A protein surface that mixes exposed hydrocarbon with charged groups sets a binder two tasks at once: it must cover the nonpolar atoms without crowding them, and leave the charges with either a partner or water. The site studied here, on a DUF2218 domain-containing protein from Cyanophyceae, was such a surface, a largely helical patch of leucine, valine and proline alongside arginine, lysine and aspartate. All structures were predicted, and every judgement of binding was computed from their interfaces rather than measured.

Target sequence: MTESIALEARFAQEILDRFTARQSPPLQHALKACRRVHYDAQTGSIVLECPNRLLLKVIESLRSDLEAIAAPAQLHVVMAGKGRCYW

Starting binder, a 90-residue minibinder: SKEEEKEKEEYKRIFKVFIDVAIEVLEEELAYSDSEVYKKVLELMKRFKNASKEEYEEIVKEFEELKDDEEIYEILAVIDIILKFKEFMQ

In silico complex, binder last:
Amino acid sequence: MTESIALEARFAQEILDRFTARQSPPLQHALKACRRVHYDAQTGSIVLECPNRLLLKVIESLRSDLEAIAAPAQLHVVMAGKGRCYW
Amino acid sequence: SKEEEKEKEEYKRIFKVFIDVAIEVLEEELAYSDSEVYKKVLELMKRFKNASKEEYEEIVKEFEELKDDEEIYEILAVIDIILKFKEFMQ
Repeated sequence: MTESIALEARFAQEILDRFTARQSPPLQHALKACRRVHYDAQTGSIVLECPNRLLLKVIESLRSDLEAIAAPAQLHVVMAGKGRCYW
Repeated sequence: SKEEEKEKEEYKRIFKVFIDVAIEVLEEELAYSDSEVYKKVLELMKRFKNASKEEYEEIVKEFEELKDDEEIYEILAVIDIILKFKEFMQ
């Protein structure tokens, strides 16, 4: 059980590390501007939490570039709870 | 080098996405607001999108004059990224 959780955490981290490392430098800048980048094992998704609507729209415009590298994981882009002030 | 040229092309492509989206968002905000600062930022973004090297330096100076304004605080990070992308492509 504890070993299972540790293995899942390592798997998630390996997915995120690969995703980040394969991005071009300007896309790495966009990802660093995200409030949080994490992996959701329930949905098999990389989740990008954006701090404002502007970054959200930029990331959505780059979705296909990001999805190509995220595969086989899905890509979910959401507003961060704190950043929801950008409406 | 060839890696530097490829990186510059990617920066140029991403710059276009950032600046086009910034213009769109600013136009949306100005549909419901009379902000003179946002109007000025929108004007600068439109000029910056297609700026020559000579225009670039003038536009950067005008952005620098606006950066202390609290009204644009929420979008300053994106403005700074756009300026950095354009500078990198020089």

The binder met the target with helices 1 and 4. Along helix 1, its Tyr11, Ile14, Val17, Phe18, Val21 and Val25 lay against a strip running from target Pro25 and Pro26, past Leu62 and Val58, to Leu54. From helix 4, Ile75 and Val78 reached target Leu54, and Phe85 reached Pro26. Each variant was built on the current lead, initially this design, and compared with it.

The variant p.Phe18Leu/p.Glu28Arg was predicted to bind far more weakly. Binder Phe18 had rested on target Ala30 and Val58, while Glu28 had formed salt bridges with Arg53 and Lys57. An arginine facing those positive charges could be repelled, but the complex could not be modelled reliably, and the two mutations' effects could not be separated.

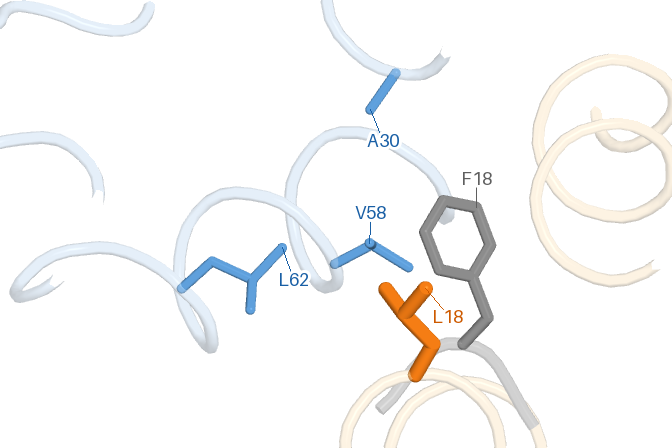
The p.Phe18Leu mutation near target Ala30, Val58 and Leu62, with the old side chain gray, the new one orange and target residues blue. Here and below, any dashes link polar atoms that lie close in one sampled model; the text counts only contacts that most of the models share.

With p.Arg13Phe/p.Glu28Ile, predicted affinity decreased sharply. Uncharged side chains could replace neither the salt bridge from binder Arg13 to target Asp65 nor those from Glu28. Leaving the target's charges unpaired may have been costly, although no dependable binding arrangement emerged to show it.

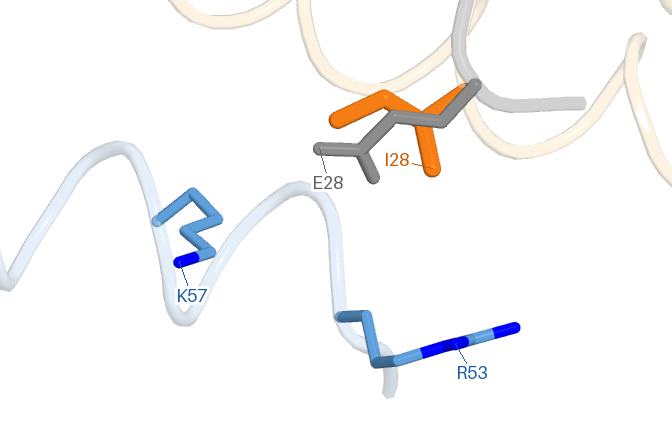
The p.Glu28Ile mutation beside target Arg53 and Lys57.

For p.Tyr11Val/p.Glu74Ile, the modelled interaction stayed about as strong. Binder Val11 kept the tyrosine's contact with target Pro26 but fell short of Pro25. On helix 4, Glu74 had only grazed target Asn52, whereas Ile74 lay against Trp87. Either both changes mattered little or they offset each other, and neither was kept.

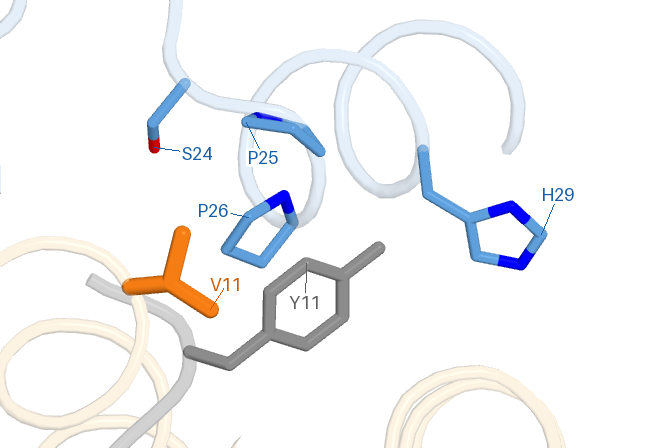
The p.Tyr11Val mutation near target Ser24, Pro25, Pro26 and His29.

On its own, p.Glu10Leu was expected to hurt binding severely. Binder Glu10 had been hydrogen-bonded to Ser24 in a target loop, a bond that a leucine side chain cannot make. The variant's placement was uncertain, but the result suggested that this edge of the site suited a polar group.

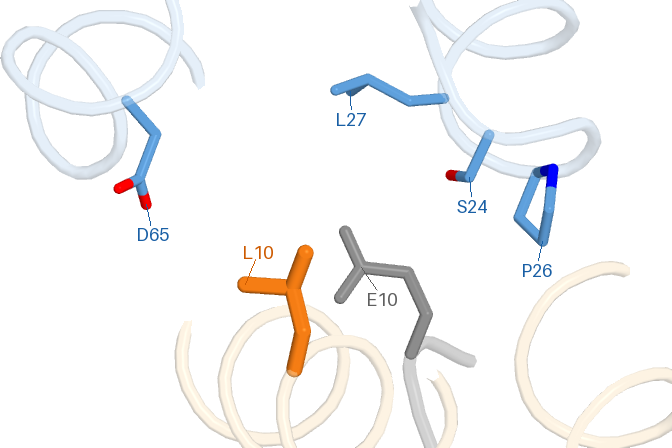
The p.Glu10Leu mutation near target Ser24, Pro26, Leu27 and Asp65.

Predicted affinity decreased with p.Ile14Ala/p.Val78Leu. Binder Ile14 had spanned target Pro26, Leu27 and Leu62, but alanine reached only Pro26. The Arg13 salt bridge and the contact between Val17 and target Leu62 also disappeared. Leu78 added target Val58 to its contact with Leu54, so the loosened packing around position 14 seemed the likelier cause.

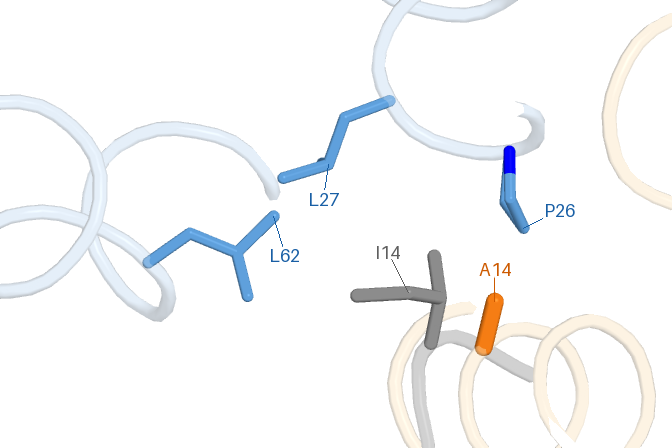
The p.Ile14Ala mutation beside target Pro26, Leu27 and Leu62.

The combination p.Ile14Phe/p.Val17Leu/p.Val21Phe made the modelled interaction much weaker. It enlarged side chains in the middle of helix 1, where Ile14 and Val17 had met target Leu62 and Val21 had met Lys57 and Val58. The added bulk may have held the helices apart, though there was no trustworthy model in which to locate a clash.

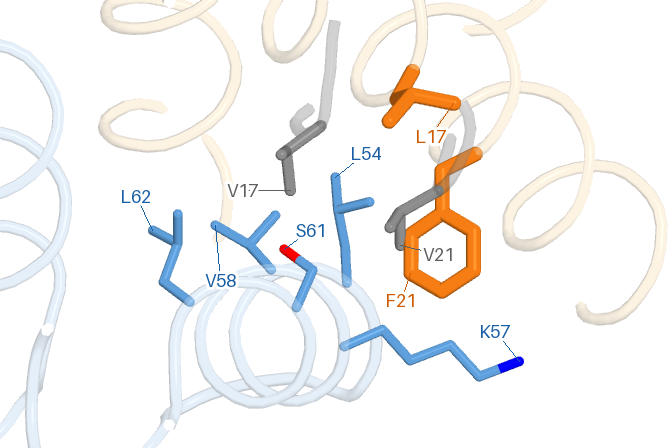
The p.Val21Phe and p.Val17Leu mutations facing target Leu54, Lys57, Val58, Ser61 and Leu62.

The variant p.Glu10Gln/p.Arg13His was predicted to bind more weakly, and its position on the target was unresolved. Glutamine could in principle still hydrogen-bond to target Ser24, but histidine, shorter than arginine and mostly neutral, was a poor substitute opposite Asp65. Polarity alone apparently did not suffice at this pair of positions.

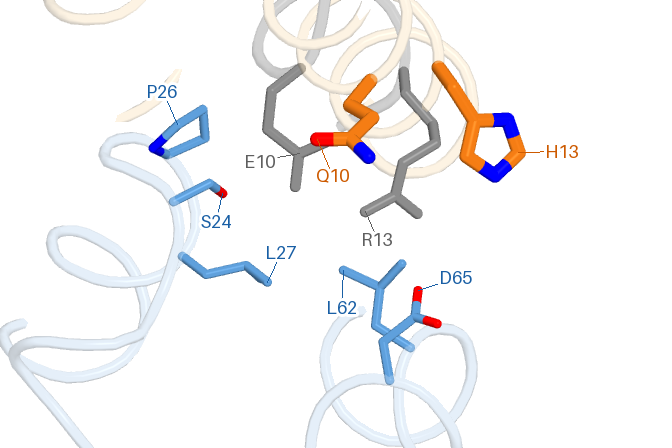
The p.Glu10Gln and p.Arg13His mutations near target Ser24, Pro26, Leu27, Leu62 and Asp65.

A large decrease in predicted affinity followed p.Ala22Arg/p.Glu24Gly/p.Glu74Asp. The original residues had only brushed target Leu54, Lys57 and Asn52, respectively, so their contacts did not explain it, and no reliable complex was obtained. Arginine may have been too bulky near Leu54, or glycine may have destabilized helix 1.

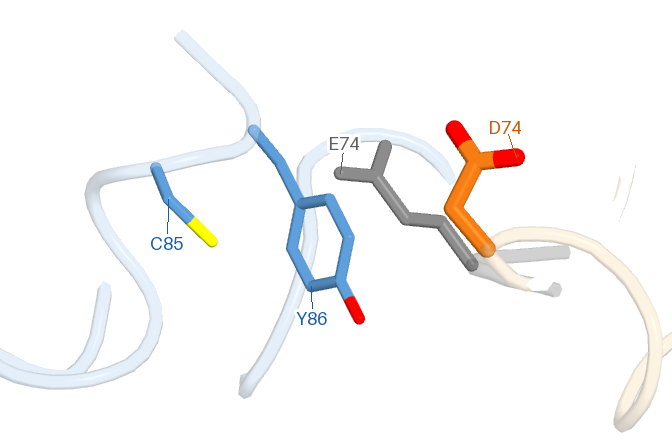
The p.Glu74Asp mutation near target Cys85 and Tyr86, with the variant overlaid on the earlier design's pose.

The variant p.Glu74Asp/p.Ile75Val was predicted to bind more tightly and became the current lead. Binder Asp74 now sat against target Asn52 and made a hydrogen bond to it involving the backbone, while Val75 retained Leu54. Binder Phe85 gained target Pro25 and Phe88 gained Pro26, as Tyr11 and Ile14 left Pro26. The shorter side chains may have let helix 4 settle differently. Asp74 had also been in the preceding variant, showing how a group's outcome can mislead about one member.

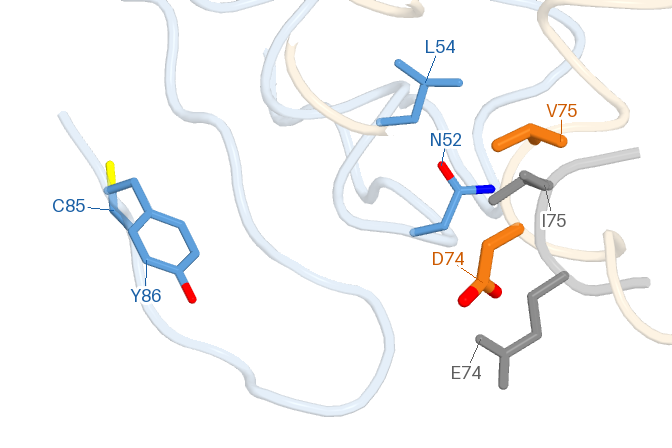
The p.Glu74Asp and p.Ile75Val mutations near target Asn52, Leu54, Cys85 and Tyr86.

The modelled interaction got weaker with p.Tyr11His/p.Phe18Tyr/p.Glu28Tyr. In the current lead, binder Phe18 touched target Pro26, Leu27, Ala30, Val58 and Leu62; Tyr18 kept only Val58, perhaps because its hydroxyl suited these nonpolar surroundings poorly. Tyr28 gave up the salt bridges and scarcely reached Arg53, while His11 shifted from Ser24 and Pro25 to Pro25 and Pro26. The Asp74 hydrogen bond and the Val75 contact were lost too.

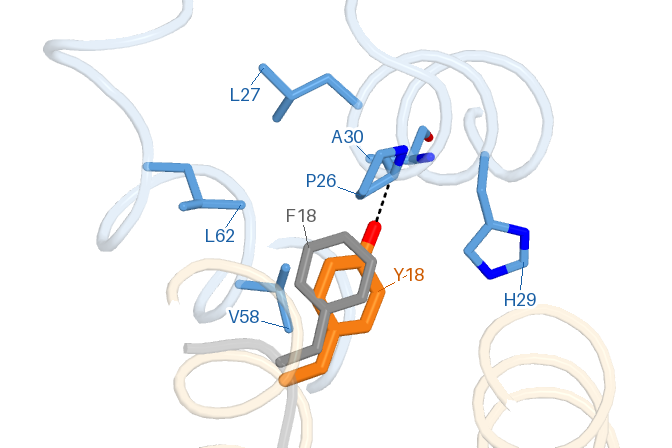
The p.Phe18Tyr mutation among target Pro26, Leu27, His29, Ala30, Val58 and Leu62.

Predicted affinity increased with p.Val25Trp/p.Tyr56Ser, and both mutations were carried forward. Binder Trp25 covered target Arg53 as well as Leu54 and Lys57, plausibly because a broad ring can lie along the hydrocarbon stems of arginine and lysine. Binder Tyr11 and Ile14 regained Pro26, while Glu28 lost its bridge to Arg53. Position 56, on helix 3, had no lasting target contact before or after, making the ring the likelier contributor.

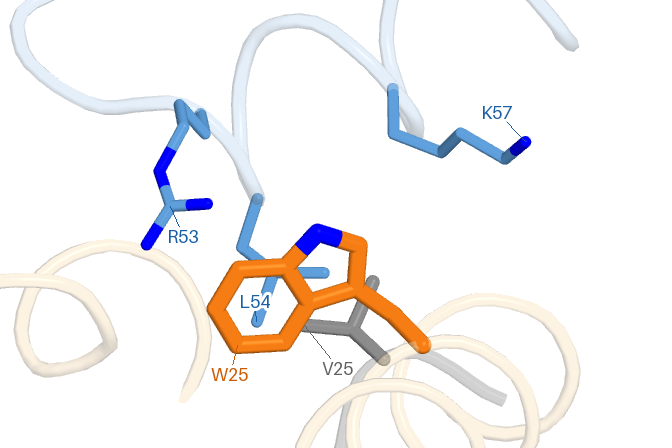
The p.Val25Trp mutation beside target Arg53, Leu54 and Lys57.

The single mutation p.Phe18Val was expected to help binding, and it joined the current lead. Valine kept target Val58 but gave up Ala30 and Leu62, while binder Val78 newly reached Val58. Removing the ring may have let both binder helices close around that residue. Leucine and tyrosine, both larger than valine, had been tested only alongside other mutations.

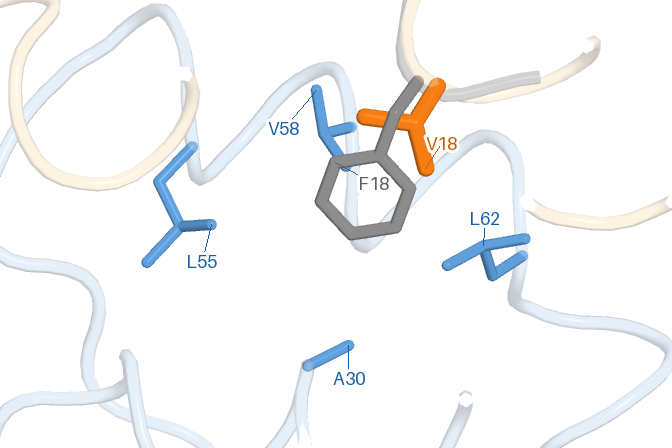
The p.Phe18Val mutation near target Ala30, Leu55, Val58 and Leu62.

With p.Ala22Leu/p.Trp25Leu/p.Phe88Gln, the modelled interaction became far weaker. Binder positions 22 and 25 both still touched target Leu54, and Leu25 also reached Lys57, but Gln88 lost the phenylalanine's contact with His29. These changes hardly explained so large a drop; crowding at 22 or the loss of either aromatic ring could have contributed.

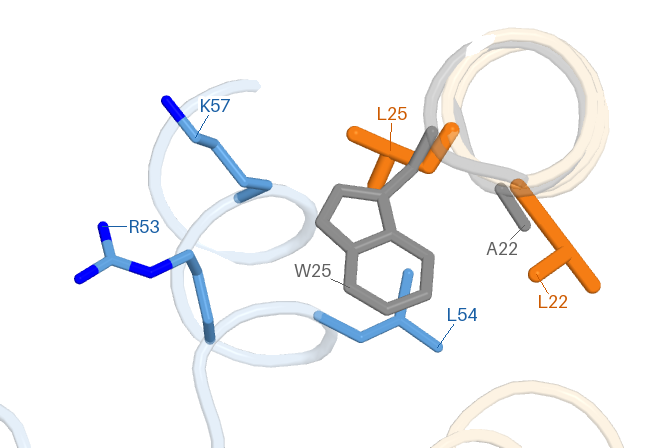
The p.Trp25Leu and p.Ala22Leu mutations near target Arg53, Leu54 and Lys57.

The pair p.Tyr11Phe/p.Val17Thr was expected to hurt binding. Binder Phe11 stayed on target Pro25 and Pro26 but lost the tyrosine's packing and hydrogen bond with His29. Thr17, similar to valine in shape but polar, only skimmed Ser61 and Leu62, where valine had sat against Leu62. Binder Glu10 also drew away from target Ser24 and Pro26.

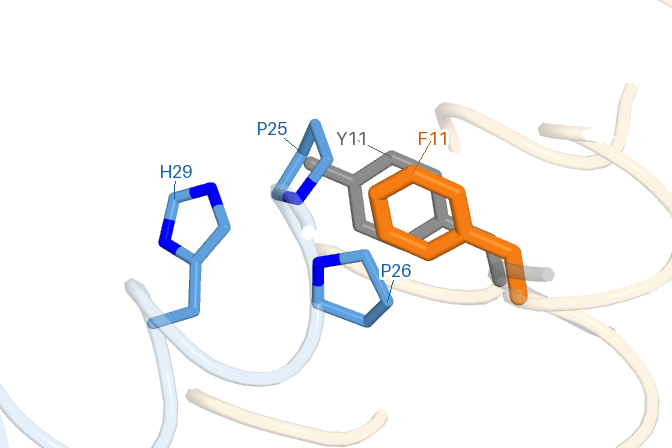
The p.Tyr11Phe mutation beside target Pro25, Pro26 and His29.

Predicted affinity was essentially unchanged by p.Tyr11Phe/p.Ala77Gly, which was not kept. Binder Phe11 touched target Pro25, Pro26 and His29 without the hydrogen bond, and Gly77 lost alanine's marginal contacts with Ala33 and Asn52. The tyrosine hydroxyl thus seemed dispensable, pointing to Thr17 as the likelier liability in the previous variant.

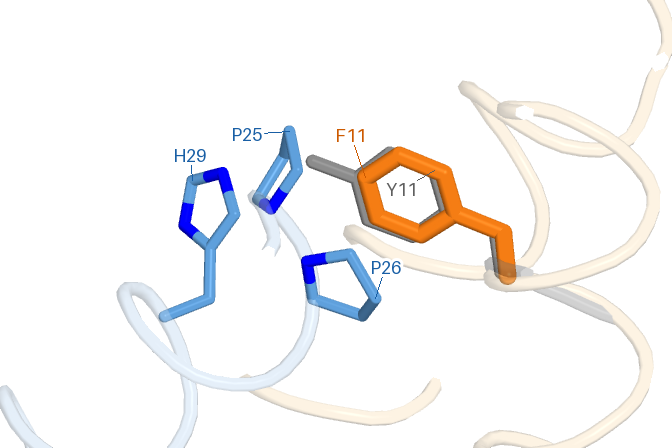
The p.Tyr11Phe mutation with target Pro25, Pro26 and His29.

The variant p.Glu7Leu/p.Val17Ile/p.Trp25Phe was predicted to bind more tightly and took over as the current lead. Binder Leu7 offered target Pro25 a nonpolar partner in place of glutamate, and Ile17 extended from Leu62 to Ser61. Phe25 covered Arg53, Leu54 and Lys57, whereas tryptophan had by then settled on Leu54 alone. These gains apparently outweighed lost contacts with target Ser24 and Ala33, though no mutation could be credited individually.

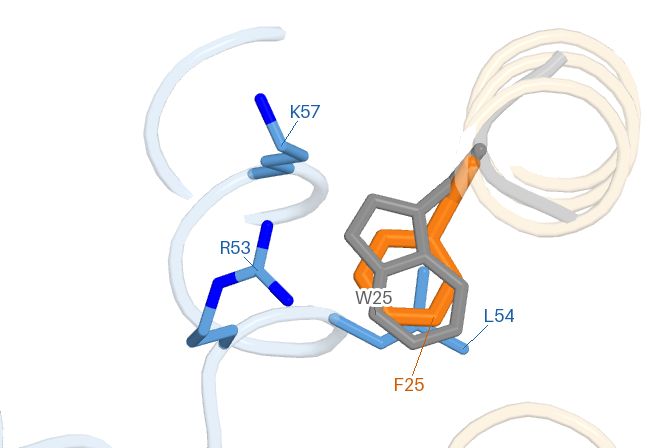
The p.Trp25Phe mutation beside target Arg53, Leu54 and Lys57.

This was the best design overall, with a confidently modelled interface and far higher predicted affinity than the start. It carried p.Glu7Leu/p.Val17Ile/p.Phe18Val/p.Val25Phe/p.Tyr56Ser/p.Glu74Asp/p.Ile75Val.

Final binder: SKEEEKLKEEYKRIFKIVIDVAIEFLEEELAYSDSEVYKKVLELMKRFKNASKEESEEIVKEFEELKDDEEIYDVLAVIDIILKFKEFMQ

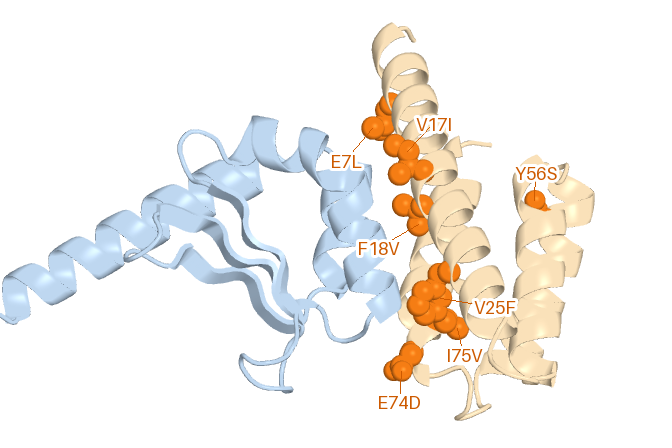
The whole final complex, with the target pale blue, the binder pale orange and side chains that differ from the start shown as orange spheres.

For this target, the predictions favored a nonpolar face with carefully graded side-chain sizes. On binder helix 1, that meant isoleucine at 14 and 17 against target Leu62, compact valines at 18 and 21 against Val58, and an aromatic ring at 25 over Arg53, Leu54 and Lys57. Leu7 and residue 11 covered the target's prolines, with some latitude at 11. On helix 4, valines at 75 and 78 met Leu54, while phenylalanines at 85 and 88 met His29.

Around that face, the favored designs kept binder Arg13 opposite target Asp65, Glu29 opposite Arg53 and Asp74 at Asn52. They also kept Glu10, although it ended up against Pro26, near the like charge of Asp65 and without its original hydrogen bond, so its role remained uncertain. The predictions argued against leucine at 10 and, less directly because these mutations came in groups, against alanine at 14, threonine at 17, simultaneous enlargement of 14, 17 and 21, bulk at 22, and removal of the charge at 13 or 28.